# Antibody Fv designs against a Bacteroidota arginine–tRNA ligase

The target, arginine–tRNA ligase from Bacteroidota (possibly a single domain): MAAKEKSLIKLLYDYPTTVELAAQNLSPAMIANYVYDLAKEFNQFYQEITILKEEDSGKRTFRLALSEFTGNTIKSAMALLGIEVPERM

The starting Fv, numbered sequentially along each chain: VH: QVQLVQSGSELKKPGASVKVSCKASEYTSTHQFFNWVKQAPGQGFEWMGWIETKYGDLTYAQGFTGRFVFSLDTSVSTAYLQISSLKAEDTATYYCANRDLLGYFYWGQGTTVTVSS VL: DVVMTQTPPSLPVNPGEPASISCRSSQSDPVLQRLIILHWYLQKPGQSPQLLIYKASNRASGVPDRFSGSGSGTDFTLKISWVEAEDVGVYFCSQLLLFDLTFGGGTKLEIK

Modelled complex:
Amino acid sequence: MAAKEKSLIKLLYDYPTTVELAAQNLSPAMIANYVYDLAKEFNQFYQEITILKEEDSGKRTFRLALSEFTGNTIKSAMALLGIEVPERM
Amino acid sequence: QVQLVQSGSELKKPGASVKVSCKASEYTSTHQFFNWVKQAPGQGFEWMGWIETKYGDLTYAQGFTGRFVFSLDTSVSTAYLQISSLKAEDTATYYCANRDLLGYFYWGQGTTVTVSS
Amino acid sequence: DVVMTQTPPSLPVNPGEPASISCRSSQSDPVLQRLIILHWYLQKPGQSPQLLIYKASNRASGVPDRFSGSGSGTDFTLKISWVEAEDVGVYFCSQLLLFDLTFGGGTKLEIK
Repeated sequence: MAAKEKSLIKLLYDYPTTVELAAQNLSPAMIANYVYDLAKEFNQFYQEITILKEEDSGKRTFRLALSEFTGNTIKSAMALLGIEVPERM
Repeated sequence: QVQLVQSGSELKKPGASVKVSCKASEYTSTHQFFNWVKQAPGQGFEWMGWIETKYGDLTYAQGFTGRFVFSLDTSVSTAYLQISSLKAEDTATYYCANRDLLGYFYWGQGTTVTVSS
Repeated sequence: DVVMTQTPPSLPVNPGEPASISCRSSQSDPVLQRLIILHWYLQKPGQSPQLLIYKASNRASGVPDRFSGSGSGTDFTLKISWVEAEDVGVYFCSQLLLFDLTFGGGTKLEIK
């Protein structure tokens, strides 16, 4: 498993805990920092997918699924920030 | 509210260097992306890239990978754009822009660099 | 590389008439298309850009309700239901995808 895949999976795994801690600490900044980190890792991973287009079909299917989960997680985190009153952030 | 305040306009000769600053007046997040945007007279916007405050990572857009250097001084919440070996084609207004957590961009007032002999 | 195609480049209108401006992204990946954040800006002569519409369809604070945005995926439209003299300027879309910006070429709105 590539290092960027492991990094993405760890960030995705940490999302529910990050949301819980942000709520406990009343800190939308924790969600903001998380989504920036996840989006940065995703951008690096996504550029790597383009390089690896000729890989085995099983690896491609896994990476497409990982891409879908990451995209959904980014969207979810952005929605949580949009529930906060933006002008007061 | 975050405000971005840029350094004043510059008149330079070809071959000189310029360093434009962009200071964030209030800090609402520990992780910011300072974007630089070029607008030549009568032209649209060209995104030049960004530098981010958490890891010091940066990206230069294609066409801006040579004479253009982004840097930070996080102790004073300031980003810098340095342009070396100035050419007439560098005459433009340079904006810094940052986004909030909802993707809004707030723009500095712009710094006009004029390169003439 | 992703391109934002904005049309028209020039838009002369009579006061009181509607106006419509289009932006299209060249992004082909369905996952990335869903992550596109599209904004509309107006740059009045001699001024910095000001935000009109964020996230495709939300009016920024202080923007009149005659401005509206629509679209998703790769196709986005800004509409002005009734053009006023104060609307003169250059309109730009911006695509934010993750951290990278792409700007449309701009639309100069003029009163005929």

All structures and outcomes here were predicted by a model, and none was measured.

## Design 1

With light R34Y/L98A, the binder was predicted to hold the target far less firmly than the starting template did. Light R34 had formed a salt bridge with target E68 and a backbone hydrogen bond with K75, while light L98 lay against target F42 and N43. The variant could not be placed reliably, leaving the responsible swap unknown.

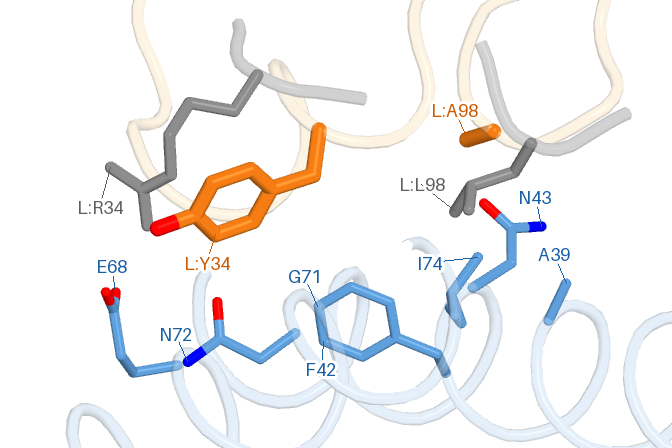
Light R34Y/L98A overlaid on the template's pose near target F42, N43 and E68, with old side chains gray, new ones orange and target residues blue. Throughout, dashed lines are the polar contacts of just the one model drawn; a bond that most other predictions lack is treated as absent in the text.

## Design 2

The heavy E52F/K54A plus light R34S variant's predicted affinity increased greatly. Salt bridges to target K40, D37 and E68, respectively, were lost. Instead, heavy F52 rested against target Y36, heavy A54 made no lasting contact, and light S34 hydrogen-bonded to target K75.

The pose shifted, bringing heavy H31 to target A32 and N33, and heavy L102 to target M78. Exposed salt bridges often contribute little because water competes for the charges, so the added nonpolar contact may have outweighed them. This became the template.

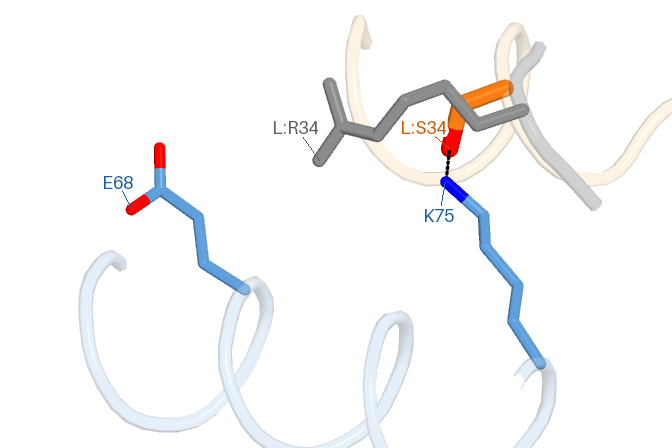
Light R34S beside target E68 and K75.

## Design 3

With heavy T28K/H31Q/Y104R, the binder was expected to bind much less tightly. Heavy H31 had nestled against target A29 and A32 and hydrogen-bonded to N33, whereas glutamine only grazed them. Heavy Y104 had leaned on target M89, but arginine merely brushed target R88, a like charge. Heavy position 28 stayed uninvolved. Replacing rings with flexible chains probably loosened the fit.

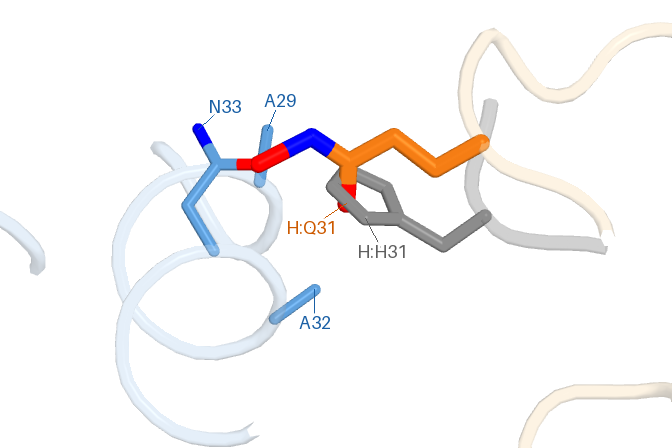
Heavy H31Q with target A29, A32 and N33.

## Design 4

With heavy F52Y and light V31Y/F99V, the modelled hold on the target was far weaker. In the template, heavy F52 met target Y36, light V31 sat against target F42, S67 and E68, and light F99 spanned target Y36, A39, K40 and N43. No trustworthy pose emerged. Crowding at light 31 or lost surface at light 99 could each have contributed.

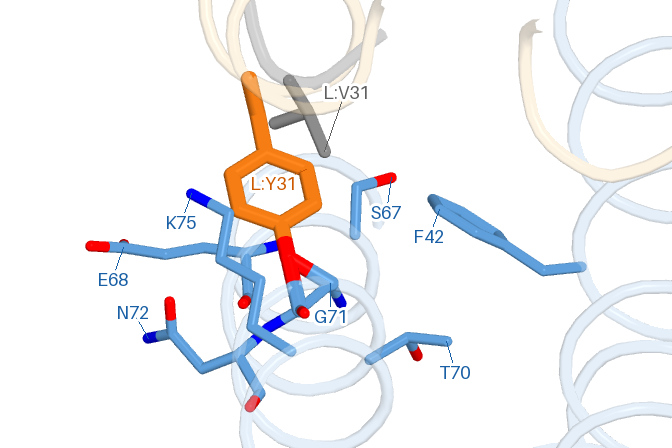
Light V31Y among target F42, S67 and E68.

## Design 5

The heavy R99S plus light D100T variant's computed affinity increased. Neither position made sustained contact with the target, before or after. Elsewhere, heavy W50 reached target Y36, heavy Y55 reached target N33 and light L98 reached target A39, while light F99 left target K40 and N43 and heavy L102 left target G82. Removing these charges may have let the loops settle differently. Both swaps joined the template.

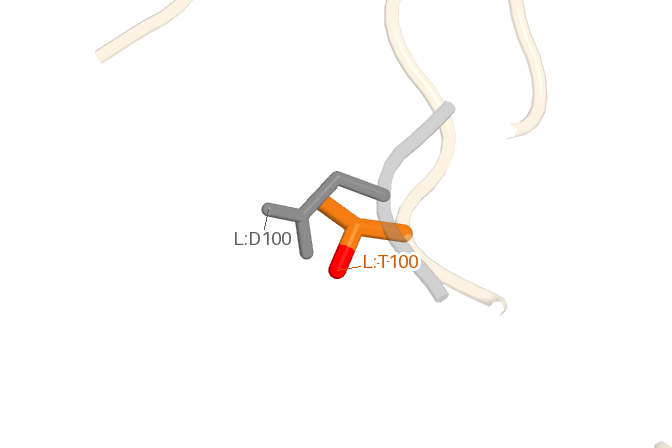
Light D100T, with no target residue close enough to draw.

## Design 6

With heavy F105I and light L96N, the binder was expected to bind more tightly. Heavy 105 only skimmed target M89 with either side chain, and light 96 remained clear of the interface. Heavy Y55 stopped packing against target N33, and light L98 against target F42. These contacts did not explain the gain. The pair was carried into the template.

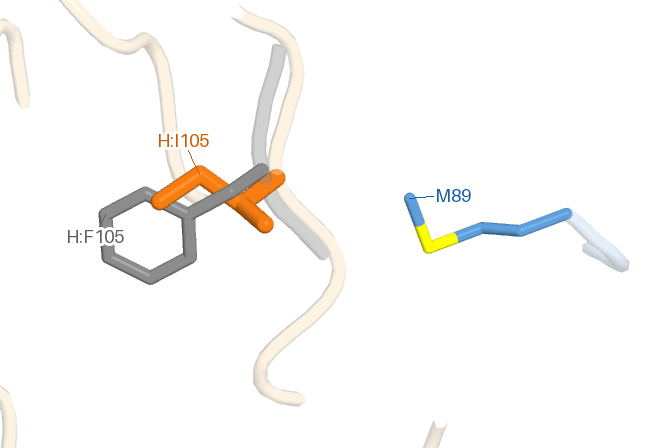
Heavy F105I near target M89.

## Design 7

With heavy F52D/L101Y, the binder was predicted to hold the target much less firmly. Heavy D52 hydrogen-bonded to target Y36 where phenylalanine had packed. Heavy Y101 kept the leucine's partners, target A32, Y36 and L81. However, heavy H31 slipped off target A29 and A32, and heavy Y55 lost its hydrogen bond to target N33. The new polar contact may have been a poor substitute for a ring, or the bulkier tyrosine may have displaced neighboring loops.

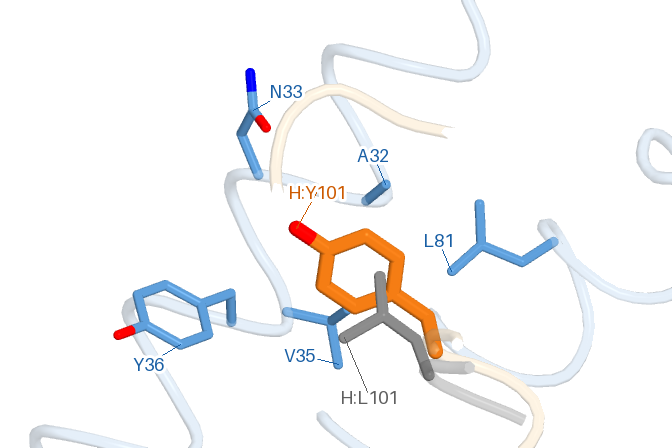
Heavy L101Y among target A32, Y36 and L81.

## Design 8

The heavy F52V/Y55T variant's predicted affinity decreased. Heavy V52 still touched target Y36, but heavy T55 lost both the tyrosine's contact with that ring and its hydrogen bond to target N33. Heavy H31 and D57 also lost packing, although light L35 gained target G71. The shorter side chains probably covered this helix less well.

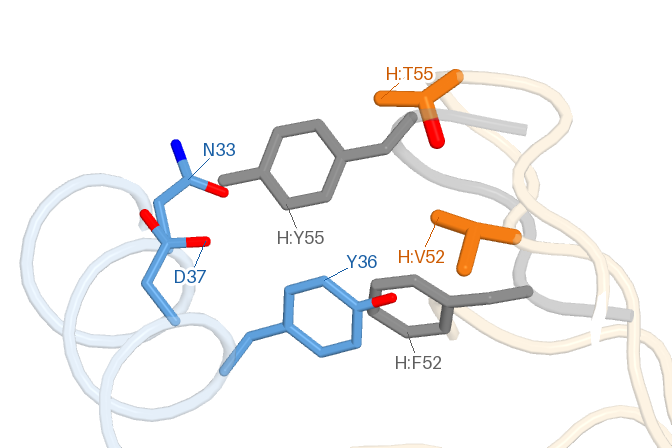
Heavy F52V/Y55T facing target N33, Y36 and D37.

## Design 9

With heavy H31I and light L32Y/L98N, the binder was expected to bind far less tightly. Isoleucine could not reproduce heavy H31's hydrogen bond to target N33. Light L32 had fitted against target F42 and Y46, and light L98 against target N43, and both became more polar. With the variant's placement uncertain, these were only possible causes.

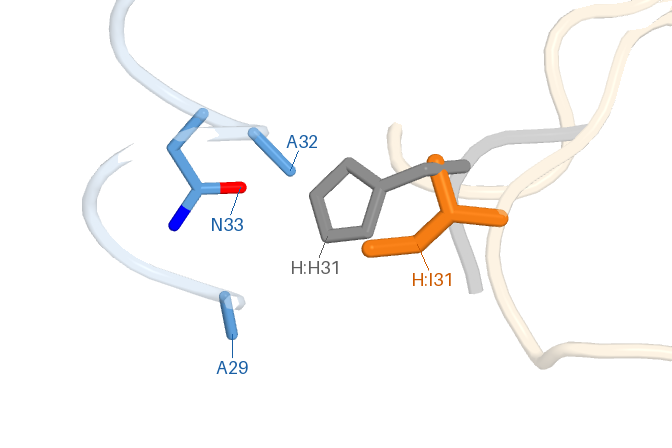
Heavy H31I superimposed on the template's pose by target A29, A32 and N33.

## Design 10

With heavy I105L and light S34N/L35F, the predicted grip on the target weakened. Light N34 lost the serine's hydrogen bond to target K75, and heavy L105 no longer grazed target M89. Light L35 had touched target I74 and K75, whereas phenylalanine lay across F42, T70, G71 and I74. The pose moved, and heavy H31 let go of target A29, A32 and N33. A broader local contact may thus have come at a distant cost.

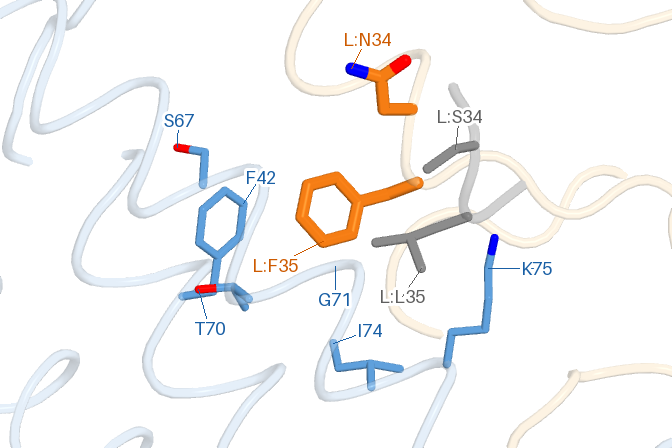
Light S34N/L35F near target F42, G71, I74 and K75.

## Design 11

The heavy I105F plus light V31P variant's modelled affinity decreased. Light P31 kept target S67 and E68 but lost F42, and the restored heavy F105 made no persistent contact. Light Y54 gained target E87 and light L98 regained target F42, without offsetting the loss. Proline may have constrained the loop unfavorably, though the reversion could also have mattered.

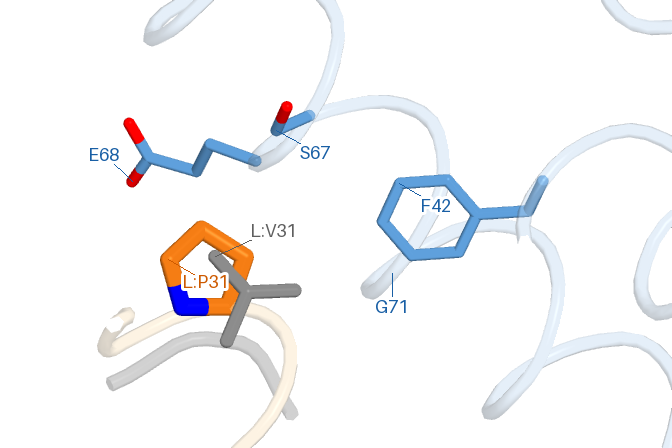
Light V31P beside target F42, S67 and E68.

## Design 12

With heavy D57F and light F99N, the binder was expected to bind much less tightly. Heavy D57 had packed against and hydrogen-bonded to target Y36 while forming a salt bridge with K40. Light F99 had covered target Y36, A39 and M78. The model found no dependable pose, plausibly because a charged site became greasy and a greasy site polar.

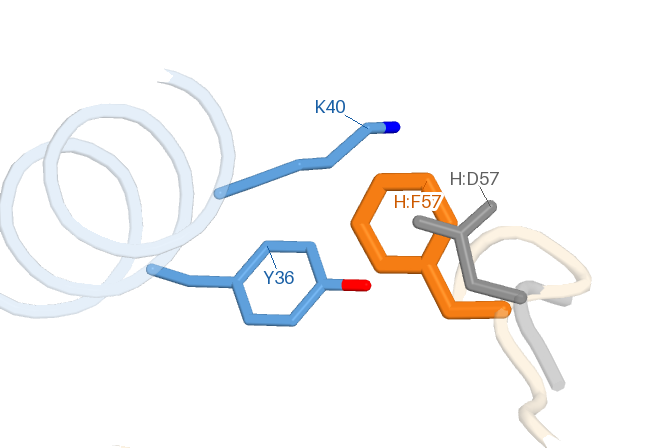
Heavy D57F overlaid on the template's pose at target Y36 and K40.

## Design 13

With heavy F52M/L102I and light L35E, the binder was computed to hold the target far less firmly. The swaps disturbed heavy F52's contact with target Y36, heavy L102's with target M78 and L81, and light L35's with target I74 and K75. The variant's position was unresolved. Glutamate might have paired with target K75, but a charge beside nonpolar I74 could have been costly.

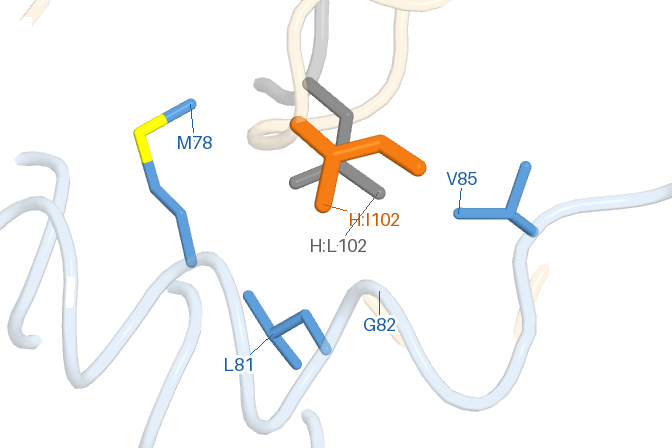
Heavy L102I near target M78, L81 and V85.

## Design 14

The heavy F52L/D57Q variant's predicted affinity decreased sharply. Heavy L52 fell away from target Y36. Heavy Q57 still touched that ring but lost both the hydrogen bond to it and the salt bridge with target K40. Heavy L101 also left target Y36, and heavy Y55 no longer bonded to target N33. The cluster around target Y36 seemed to loosen as a whole.

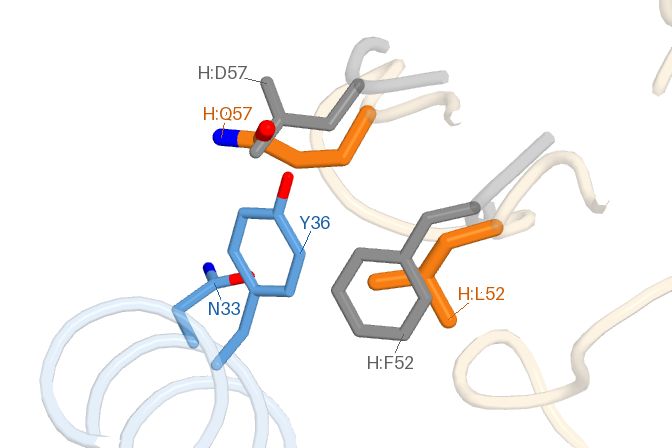
Heavy F52L/D57Q by target N33 and Y36, with the template laid onto the new pose.

## Design 15

With heavy W50I/D57M and light S34W, the binder was expected to bind far less tightly. The swaps removed heavy W50's ring from target Y36, heavy D57's carboxylate from target Y36 and K40, and light S34's hydroxyl from target K75. No convincing pose remained to show which loss mattered most.

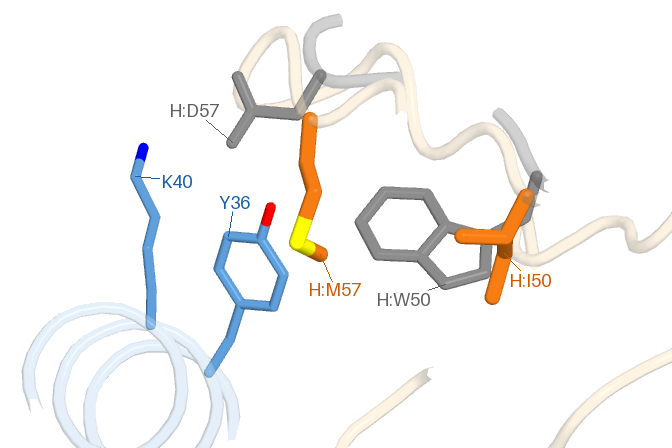
Heavy W50I/D57M superimposed on the template's pose near target Y36 and K40.

## What this target wants from a binder

Design 6 was best overall, with predicted binding far stronger than the start's and a confidently modelled interface. It carried heavy E52F/K54A/R99S/F105I and light R34S/L96N/D100T.

Its sequence: VH: QVQLVQSGSELKKPGASVKVSCKASEYTSTHQFFNWVKQAPGQGFEWMGWIFTAYGDLTYAQGFTGRFVFSLDTSVSTAYLQISSLKAEDTATYYCANSDLLGYIYWGQGTTVTVSS VL: DVVMTQTPPSLPVNPGEPASISCRSSQSDPVLQSLIILHWYLQKPGQSPQLLIYKASNRASGVPDRFSGSGSGTDFTLKISWVEAEDVGVYFCSQNLLFTLTFGGGTKLEIK

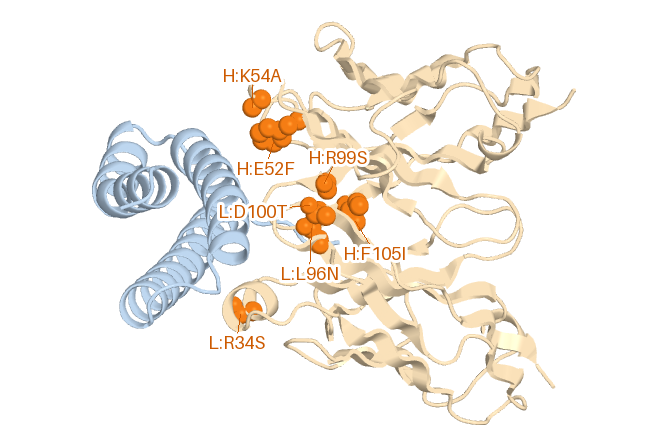
The final complex, with the target pale blue, the binder pale orange and side chains differing from the start as orange spheres.

Because swaps always came in groups, preferences at single positions are inferences. The predictions favor surrounding target Y36 with aromatic and nonpolar side chains: heavy F33, W50, F52, Y55 and L101, and light F99. Beside these, they favor an acid at heavy 57 for target Y36 and K40, and histidine at heavy 31 for target A29, A32 and N33.

Elsewhere, they favor aliphatic side chains: light V31 and L32 against target F42, light L98 against target N43, light L35 against target I74, and heavy L102 against target M78 and L81. A small hydroxyl at light 34 suits target K75, and tyrosine at heavy 104 suits target E87 and M89.

The predictions disfavor designs that replace heavy F52, neutralize heavy D57, shrink light F99 or put bulky rings at light 31, 32, 34 or 35. They do not reward keeping every salt bridge, and they suggest that residues making little or no contact can still improve the fit.